# Changes to a minibinder against a group 1 truncated hemoglobin

The target was a group 1 truncated hemoglobin, a small heme protein from Pseudomonadota. Its site was a mostly helical surface mixing hydrophobic and charged side chains.

Target sequence: MSNALKVLLACTLLAGGCAQSVQSPQSLYAELGGQAGIDRIVDGLLWEIAEDAEIRALFADTDIQRFRNKLAEQLCAVSDGPCVYTGDSMRETHRHLAVTSAQFNRLVDDLIRVMERERIATGAQNALLQRLAAMRGDIVAE

Starting 64-residue binder: MTEEEFKELRKKAKELYKKFKDENPEKATEKVLQLISYFIKSMADYESGKSPPPTLEELKKILE

Predicted complex (target, then binder):
Amino acid sequence: MSNALKVLLACTLLAGGCAQSVQSPQSLYAELGGQAGIDRIVDGLLWEIAEDAEIRALFADTDIQRFRNKLAEQLCAVSDGPCVYTGDSMRETHRHLAVTSAQFNRLVDDLIRVMERERIATGAQNALLQRLAAMRGDIVAE
Amino acid sequence: MTEEEFKELRKKAKELYKKFKDENPEKATEKVLQLISYFIKSMADYESGKSPPPTLEELKKILE
Repeated sequence: MSNALKVLLACTLLAGGCAQSVQSPQSLYAELGGQAGIDRIVDGLLWEIAEDAEIRALFADTDIQRFRNKLAEQLCAVSDGPCVYTGDSMRETHRHLAVTSAQFNRLVDDLIRVMERERIATGAQNALLQRLAAMRGDIVAE
Repeated sequence: MTEEEFKELRKKAKELYKKFKDENPEKATEKVLQLISYFIKSMADYESGKSPPPTLEELKKILE
């Protein structure tokens, strides 16, 4: 009689228990403070844009509420949060964020200033910036 | 408007919003976006010569 059947039953029980108890690493989304943290970062960035004479005119006729919502969804998705990017095309969103490479770099600097003020851990800041830098070619592409 | 005047307006706008948020937390997200939108538009219009700069009184009206 086969010992293989006894081993199969033991493996089935262990696999079931392990699957239910798996701890996930803390996501970047959680390190940013979840939805509330992302909202604070985005609202802070909007204030920095409003105060930045070099870029605020680009947003003078922007629907700020729509822009805010799309940016919050984007940061949530990029940070492995429980969000799906919805709404308008990425091309339309990028039209308002990155007219030139210099403007993109100013927005990144403003974002860093906000995350420092919100006391986001340096590792989480660097991880977010690295993921956003990977998107730069899609945002600033000539 | 001078750089110091702009910094003072910015500081007061943030203080006004903070006070509003503390008193009306359920409305804070909507109102901050209205405040930011107005500030962006009015500063851009002022800088291009289209209007006078925003005032604290106008910012207060947004929060009412």

The binder's first helix faced target W47 and E51, while its second ran across target L46, W47, A50 and I64. All structures and outcomes were computed rather than measured, reflecting a prediction model's assessment of each mutant's interface.

## S37W

The change S37W loosened the binder's predicted hold. The serine, in the second helix, had rested against target I64. With tryptophan, the binder could not be placed reliably, suggesting too little room for a large ring.

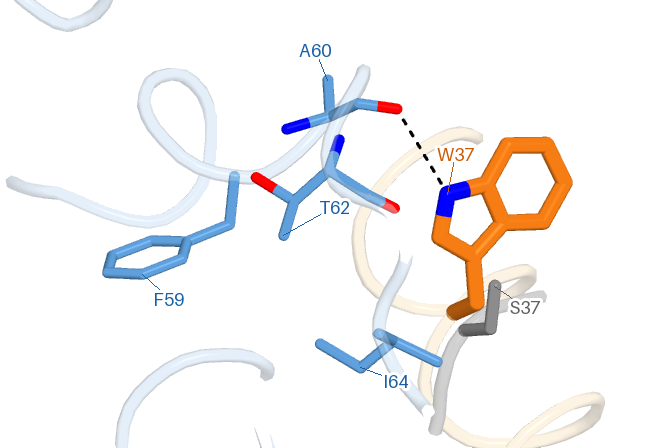
S37W near target A60 and I64, with the old side chain gray, the new orange and target residues blue. These views use one predicted model apiece and draw its polar contacts as dashes; the text counts only contacts that most of the models share.

## L33K and K41R

With L33K and K41R, the mutant was predicted to bind more loosely. Binder L33 had touched target Q65 and R68, while K41 formed a salt bridge with target D61. Lysine at 33 may have repelled target R68, but no dependable complex emerged to show this.

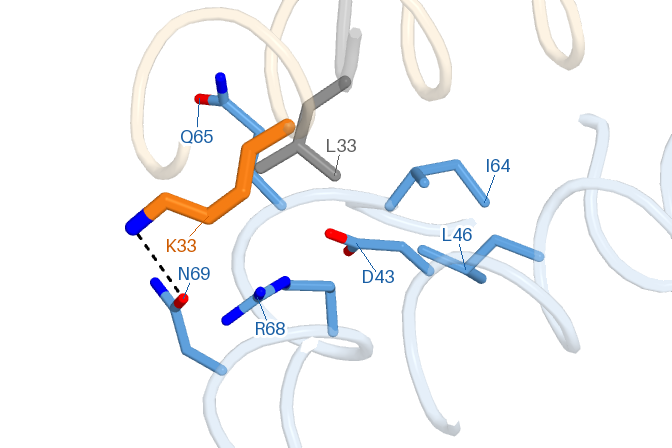
L33K beside target I64, Q65 and R68.

## M43L

For M43L, modelled binding stayed about the same, and the starting design remained the running best. The methionine had lain against target R56. The mutant's placement was uncertain, leaving leucine's contacts unknown.

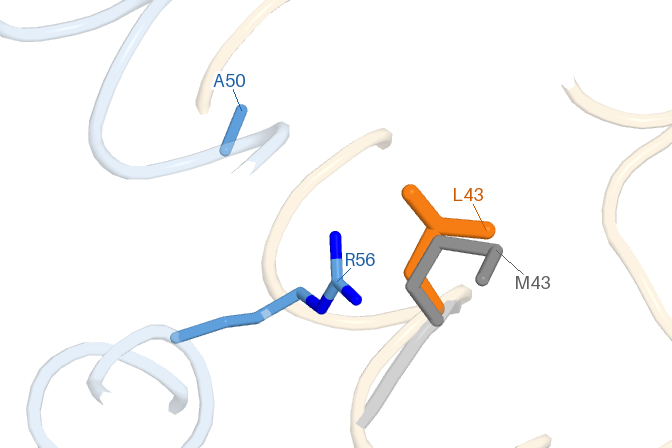
M43L near target A50 and R56.

## A13G

When A13G was made, predicted recognition continued essentially unaltered, and the change was not kept. This first-helix alanine had only grazed target W47, so removing its methyl group probably cost little.

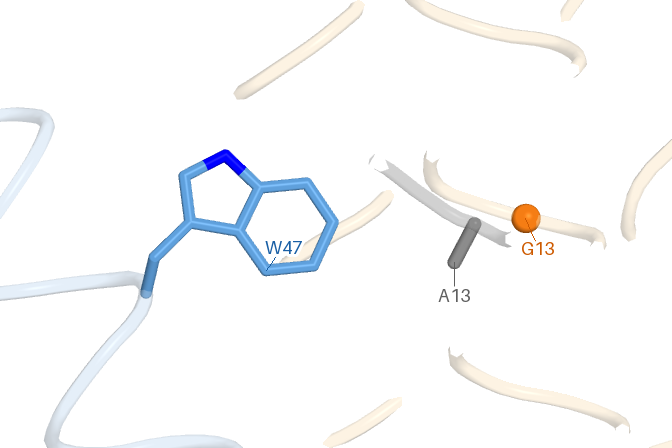
A13G beside target W47.

## I36F and E47N

Carrying I36F and E47N, the mutant was computed to be a weaker binder. Binder I36 had nestled against target L46 and W47, and binder E47 had paired with target R56. Crowding by phenylalanine or loss of the charge could have been responsible, but the mutant had no reliable bound structure.

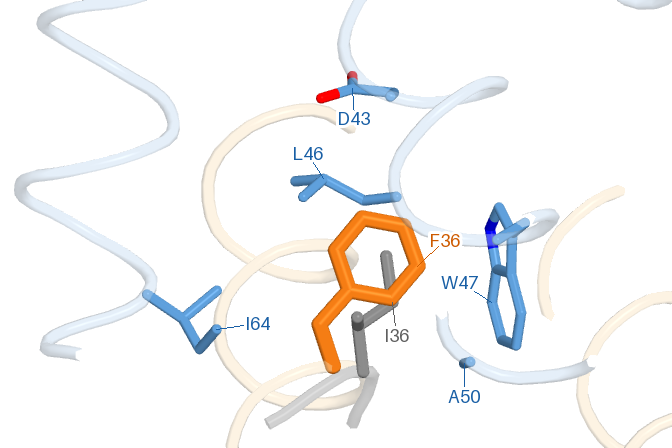
I36F among target L46, W47 and A50.

## K12E and M43Q

K12E with M43Q appeared beneficial to predicted binding, and this mutant became the running best. Binder position 12 made no lasting contact with either side chain. Glutamine at 43 lay against target R56 as methionine had, perhaps offering a more suitable polar neighbor. Binder E3 gained a salt bridge to that arginine, although binder R10 also brought a like charge near it. Neither change could be credited alone.

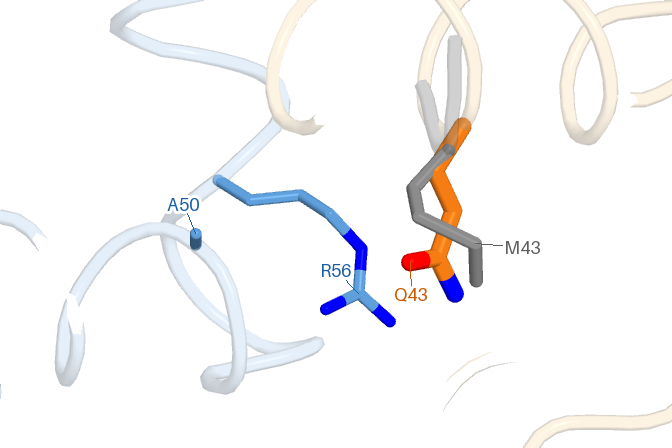
M43Q near target A50 and R56.

## F39L

F39L tightened the modelled hold and was carried forward. Both side chains met target W47 from the second helix, but the smaller leucine may have let the helix settle better: binder Q43 now hydrogen-bonded to target R56.

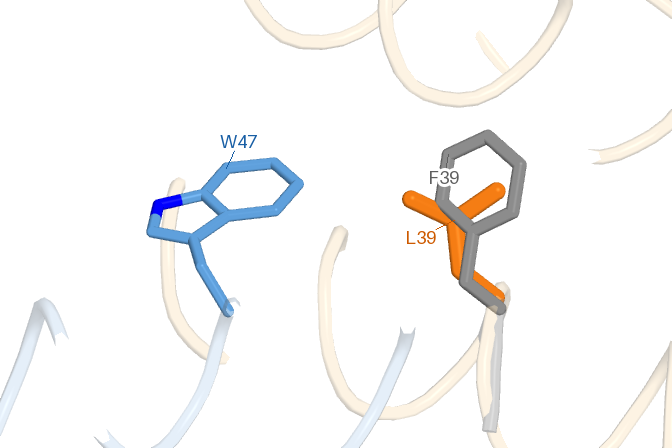
F39L beside target W47.

## L33A

With L33A, the mutant was predicted to bind far more tightly and became the running best. Leucine had contacted target Q65 and R68, whereas alanine met target I64 and Q65. Binder A13 and Y17 now packed against target W47, and binder T29 against target R68. Removing bulk apparently allowed both helices a closer fit.

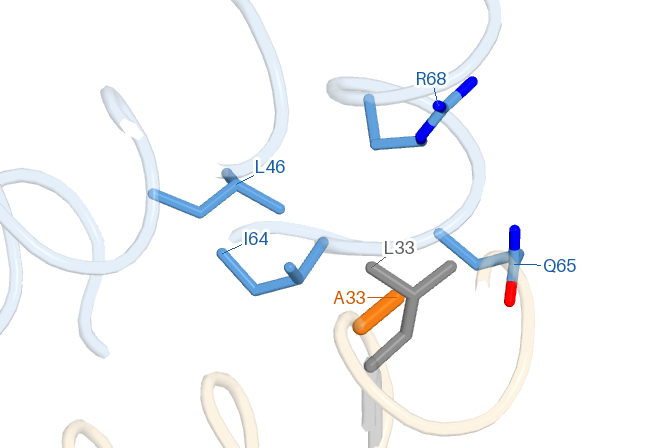
L33A near target I64, Q65 and R68.

## V32L, A44E and E47Q

For V32L, A44E and E47Q together, computed binding improved, and all three were kept. Leucine at 32 retained valine's contacts with target D43 and W47 and also reached target L46, plausibly extending the hydrophobic interface. Glutamate at 44 leaned on target A60, which alanine had only brushed. Binder position 47 had no persistent contact just before or after the change. The individual contributions were not separated.

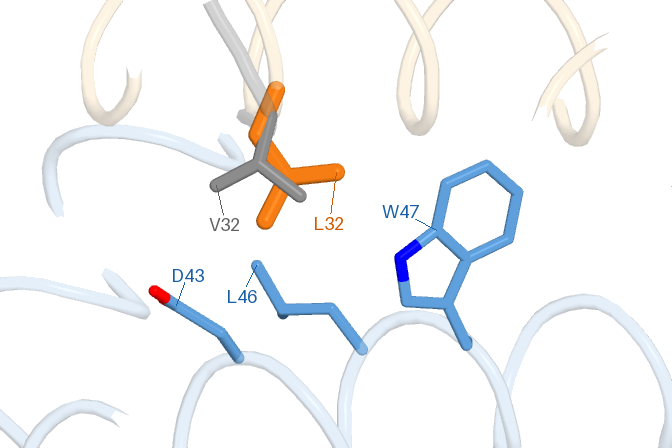
V32L beside target D43, L46 and W47.

## R10E, Y17Q and E30N

When R10E, Y17Q and E30N were made, predicted recognition deteriorated sharply. Binder R10 had formed a salt bridge with target E51; glutamate lost it and lay against target W47 instead. Position 17 traded aromatic packing on target W47 for a hydrogen bond to target D43, and position 30 went from packing against target Q65 to hydrogen bonding with it. The new bonds seemingly could not repay the losses.

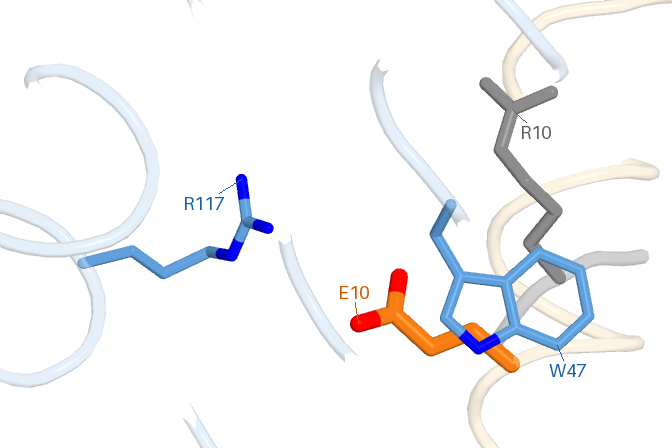
R10E with target W47 and R117, the old binder laid onto the new pose.

## L39W

Carrying L39W, the mutant was expected to be a much weaker binder than the running best. Leucine had touched target W47, but tryptophan met target A50 instead. Binder R10 lost its own contact with target A50, and binder E3 its salt bridge to target R56. The bulky ring probably disturbed the seating of the first helix.

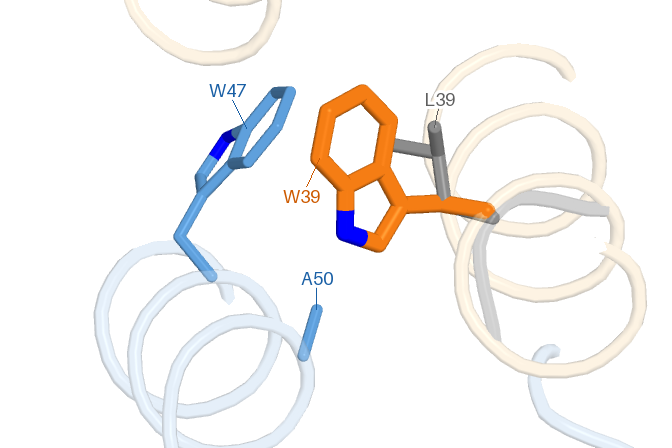
L39W near target W47 and A50.

## K14V, L32V and I36L

K14V, L32V and I36L together appeared highly detrimental to predicted binding. All three positions still touched target W47, but the shorter valine at 32 no longer reached target L46, and leucine at 36 lost isoleucine's contact with target I64. Length and branching may therefore have mattered as well as hydrophobicity.

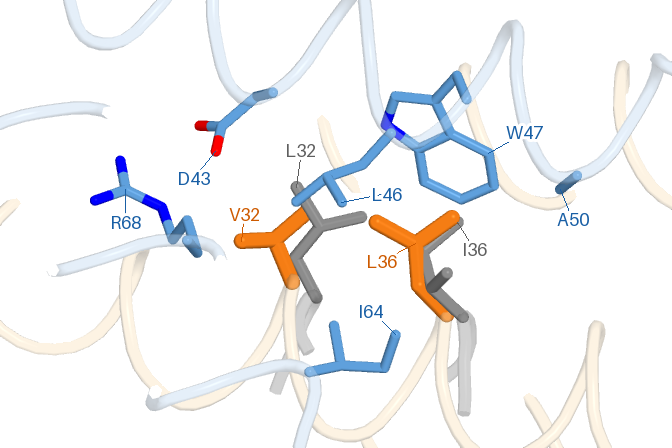
I36L and L32V among target L46, W47 and I64.

## K14E

K14E left the predicted hold neither tighter nor looser and was not adopted. Glutamate lay against target W47 just as lysine had, suggesting that this contact depended more on the side chain's carbon stem than on its charge.

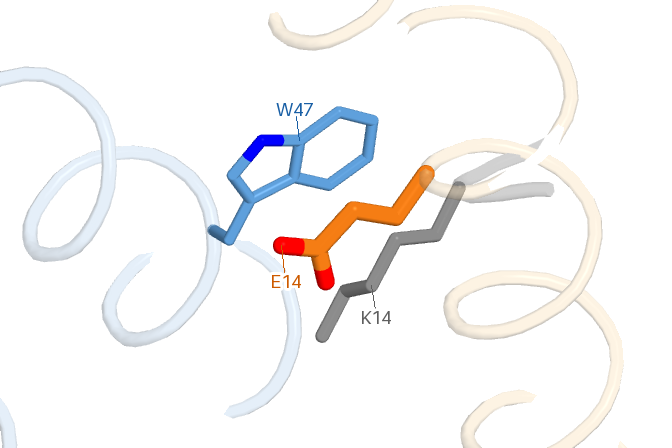
K14E beside target W47.

## E3D, A33M and S37I

With E3D, A33M and S37I, the mutant was predicted to bind far more loosely. Binder E3 had paired with target R56, and the small A33 and S37 had both adjoined target I64. Enlarging them may have crowded that surface, though no trustworthy bound arrangement was found.

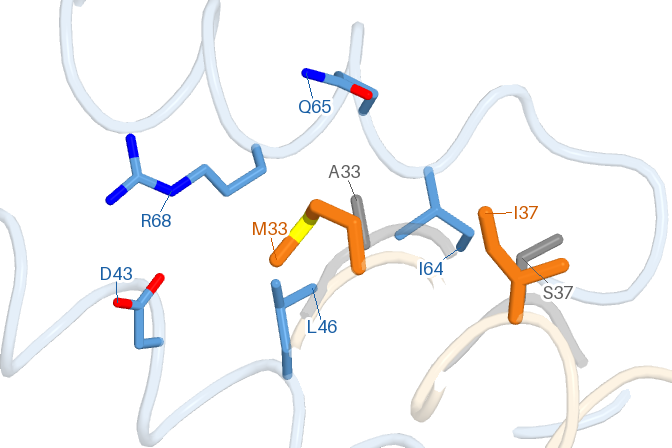
A33M and S37I near target I64, Q65 and R68.

## L32Y, A33S and Q43D

For L32Y, A33S and Q43D, modelled binding deteriorated. Tyrosine kept leucine's partners and added a hydrogen bond to the backbone of target D43, while serine kept alanine's partners. The binder's new aspartate replaced a hydrogen bond to target R56 with a salt bridge. However, binder A13 and Y17 lost contact with target W47, which may have outweighed the polar gains.

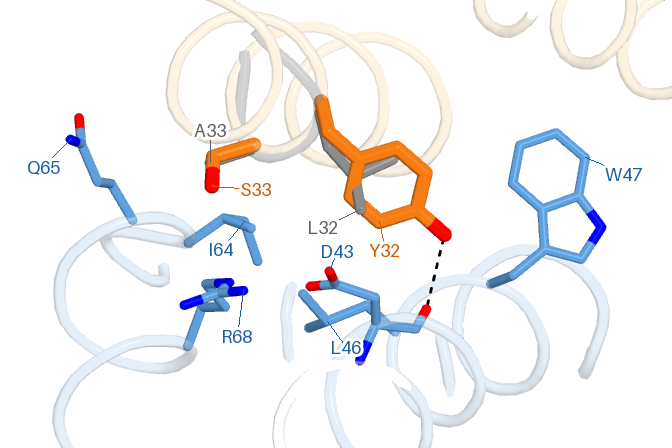
L32Y and A33S near target D43, W47, I64 and Q65.

## E3D, A33Q and L35V

When E3D, A33Q and L35V were made, computed recognition worsened greatly. The shorter aspartate lost the salt bridge to target R56, and glutamine at 33 kept target Q65 but lost target I64. Binder R10 also lost its salt bridge to target E51. Valine at 35, like leucine, touched target W47.

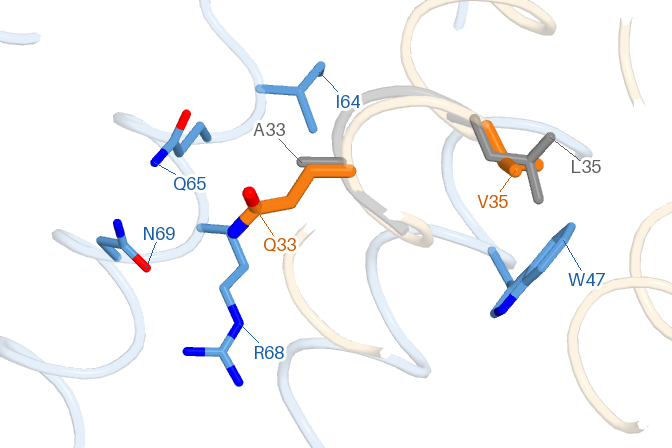
A33Q and L35V near target W47, I64 and Q65.

## L35V

Carrying L35V alone, the mutant was predicted to bind much like the running best, which was retained. Valine preserved leucine's contact with target W47. The previous mutant's decline therefore probably arose from E3D, A33Q or both.

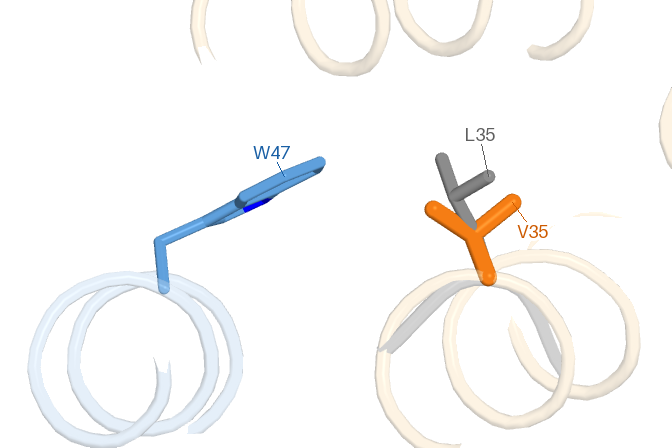
L35V beside target W47.

## The combined changes

The overall best design carried K12E, V32L, L33A, F39L, M43Q, A44E and E47Q. Its predicted binding was far better than the starting design's, and its interface was modelled with confidence.

Final sequence: MTEEEFKELRKEAKELYKKFKDENPEKATEKLAQLISYLIKSQEDYQSGKSPPPTLEELKKILE

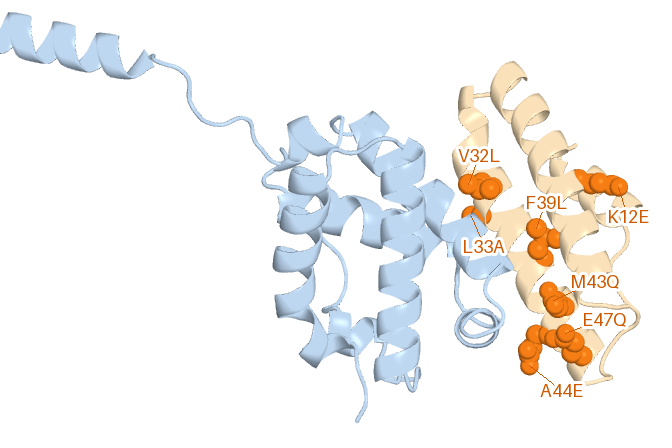
The final complex, with the target pale blue, the binder pale orange and side chains that differ from the start as orange spheres.

## What this target wants from a binder

The predictions favored surrounding target W47 from both helices, using binder A13, K14 and Y17 on the first and aliphatic side chains at 32, 35, 36 and 39 on the second. Leucine at 32 reached target L46, isoleucine at 36 reached target I64, and leucine at 39 outperformed both aromatic alternatives. Position 35 tolerated valine, and position 14 glutamate.

Around this core, the favored design paired binder E3 and Q43 with target R56, binder R10 with target E51, and binder K41 with target D61. Mutants altering these binder residues fared worse, though always alongside other changes.

Beside target I64, the predictions favored small side chains: alanine at binder position 33 and serine at 37. They argued against bulk at either position, against large rings at 39, and against trading packing on target W47 for extra polar bonds.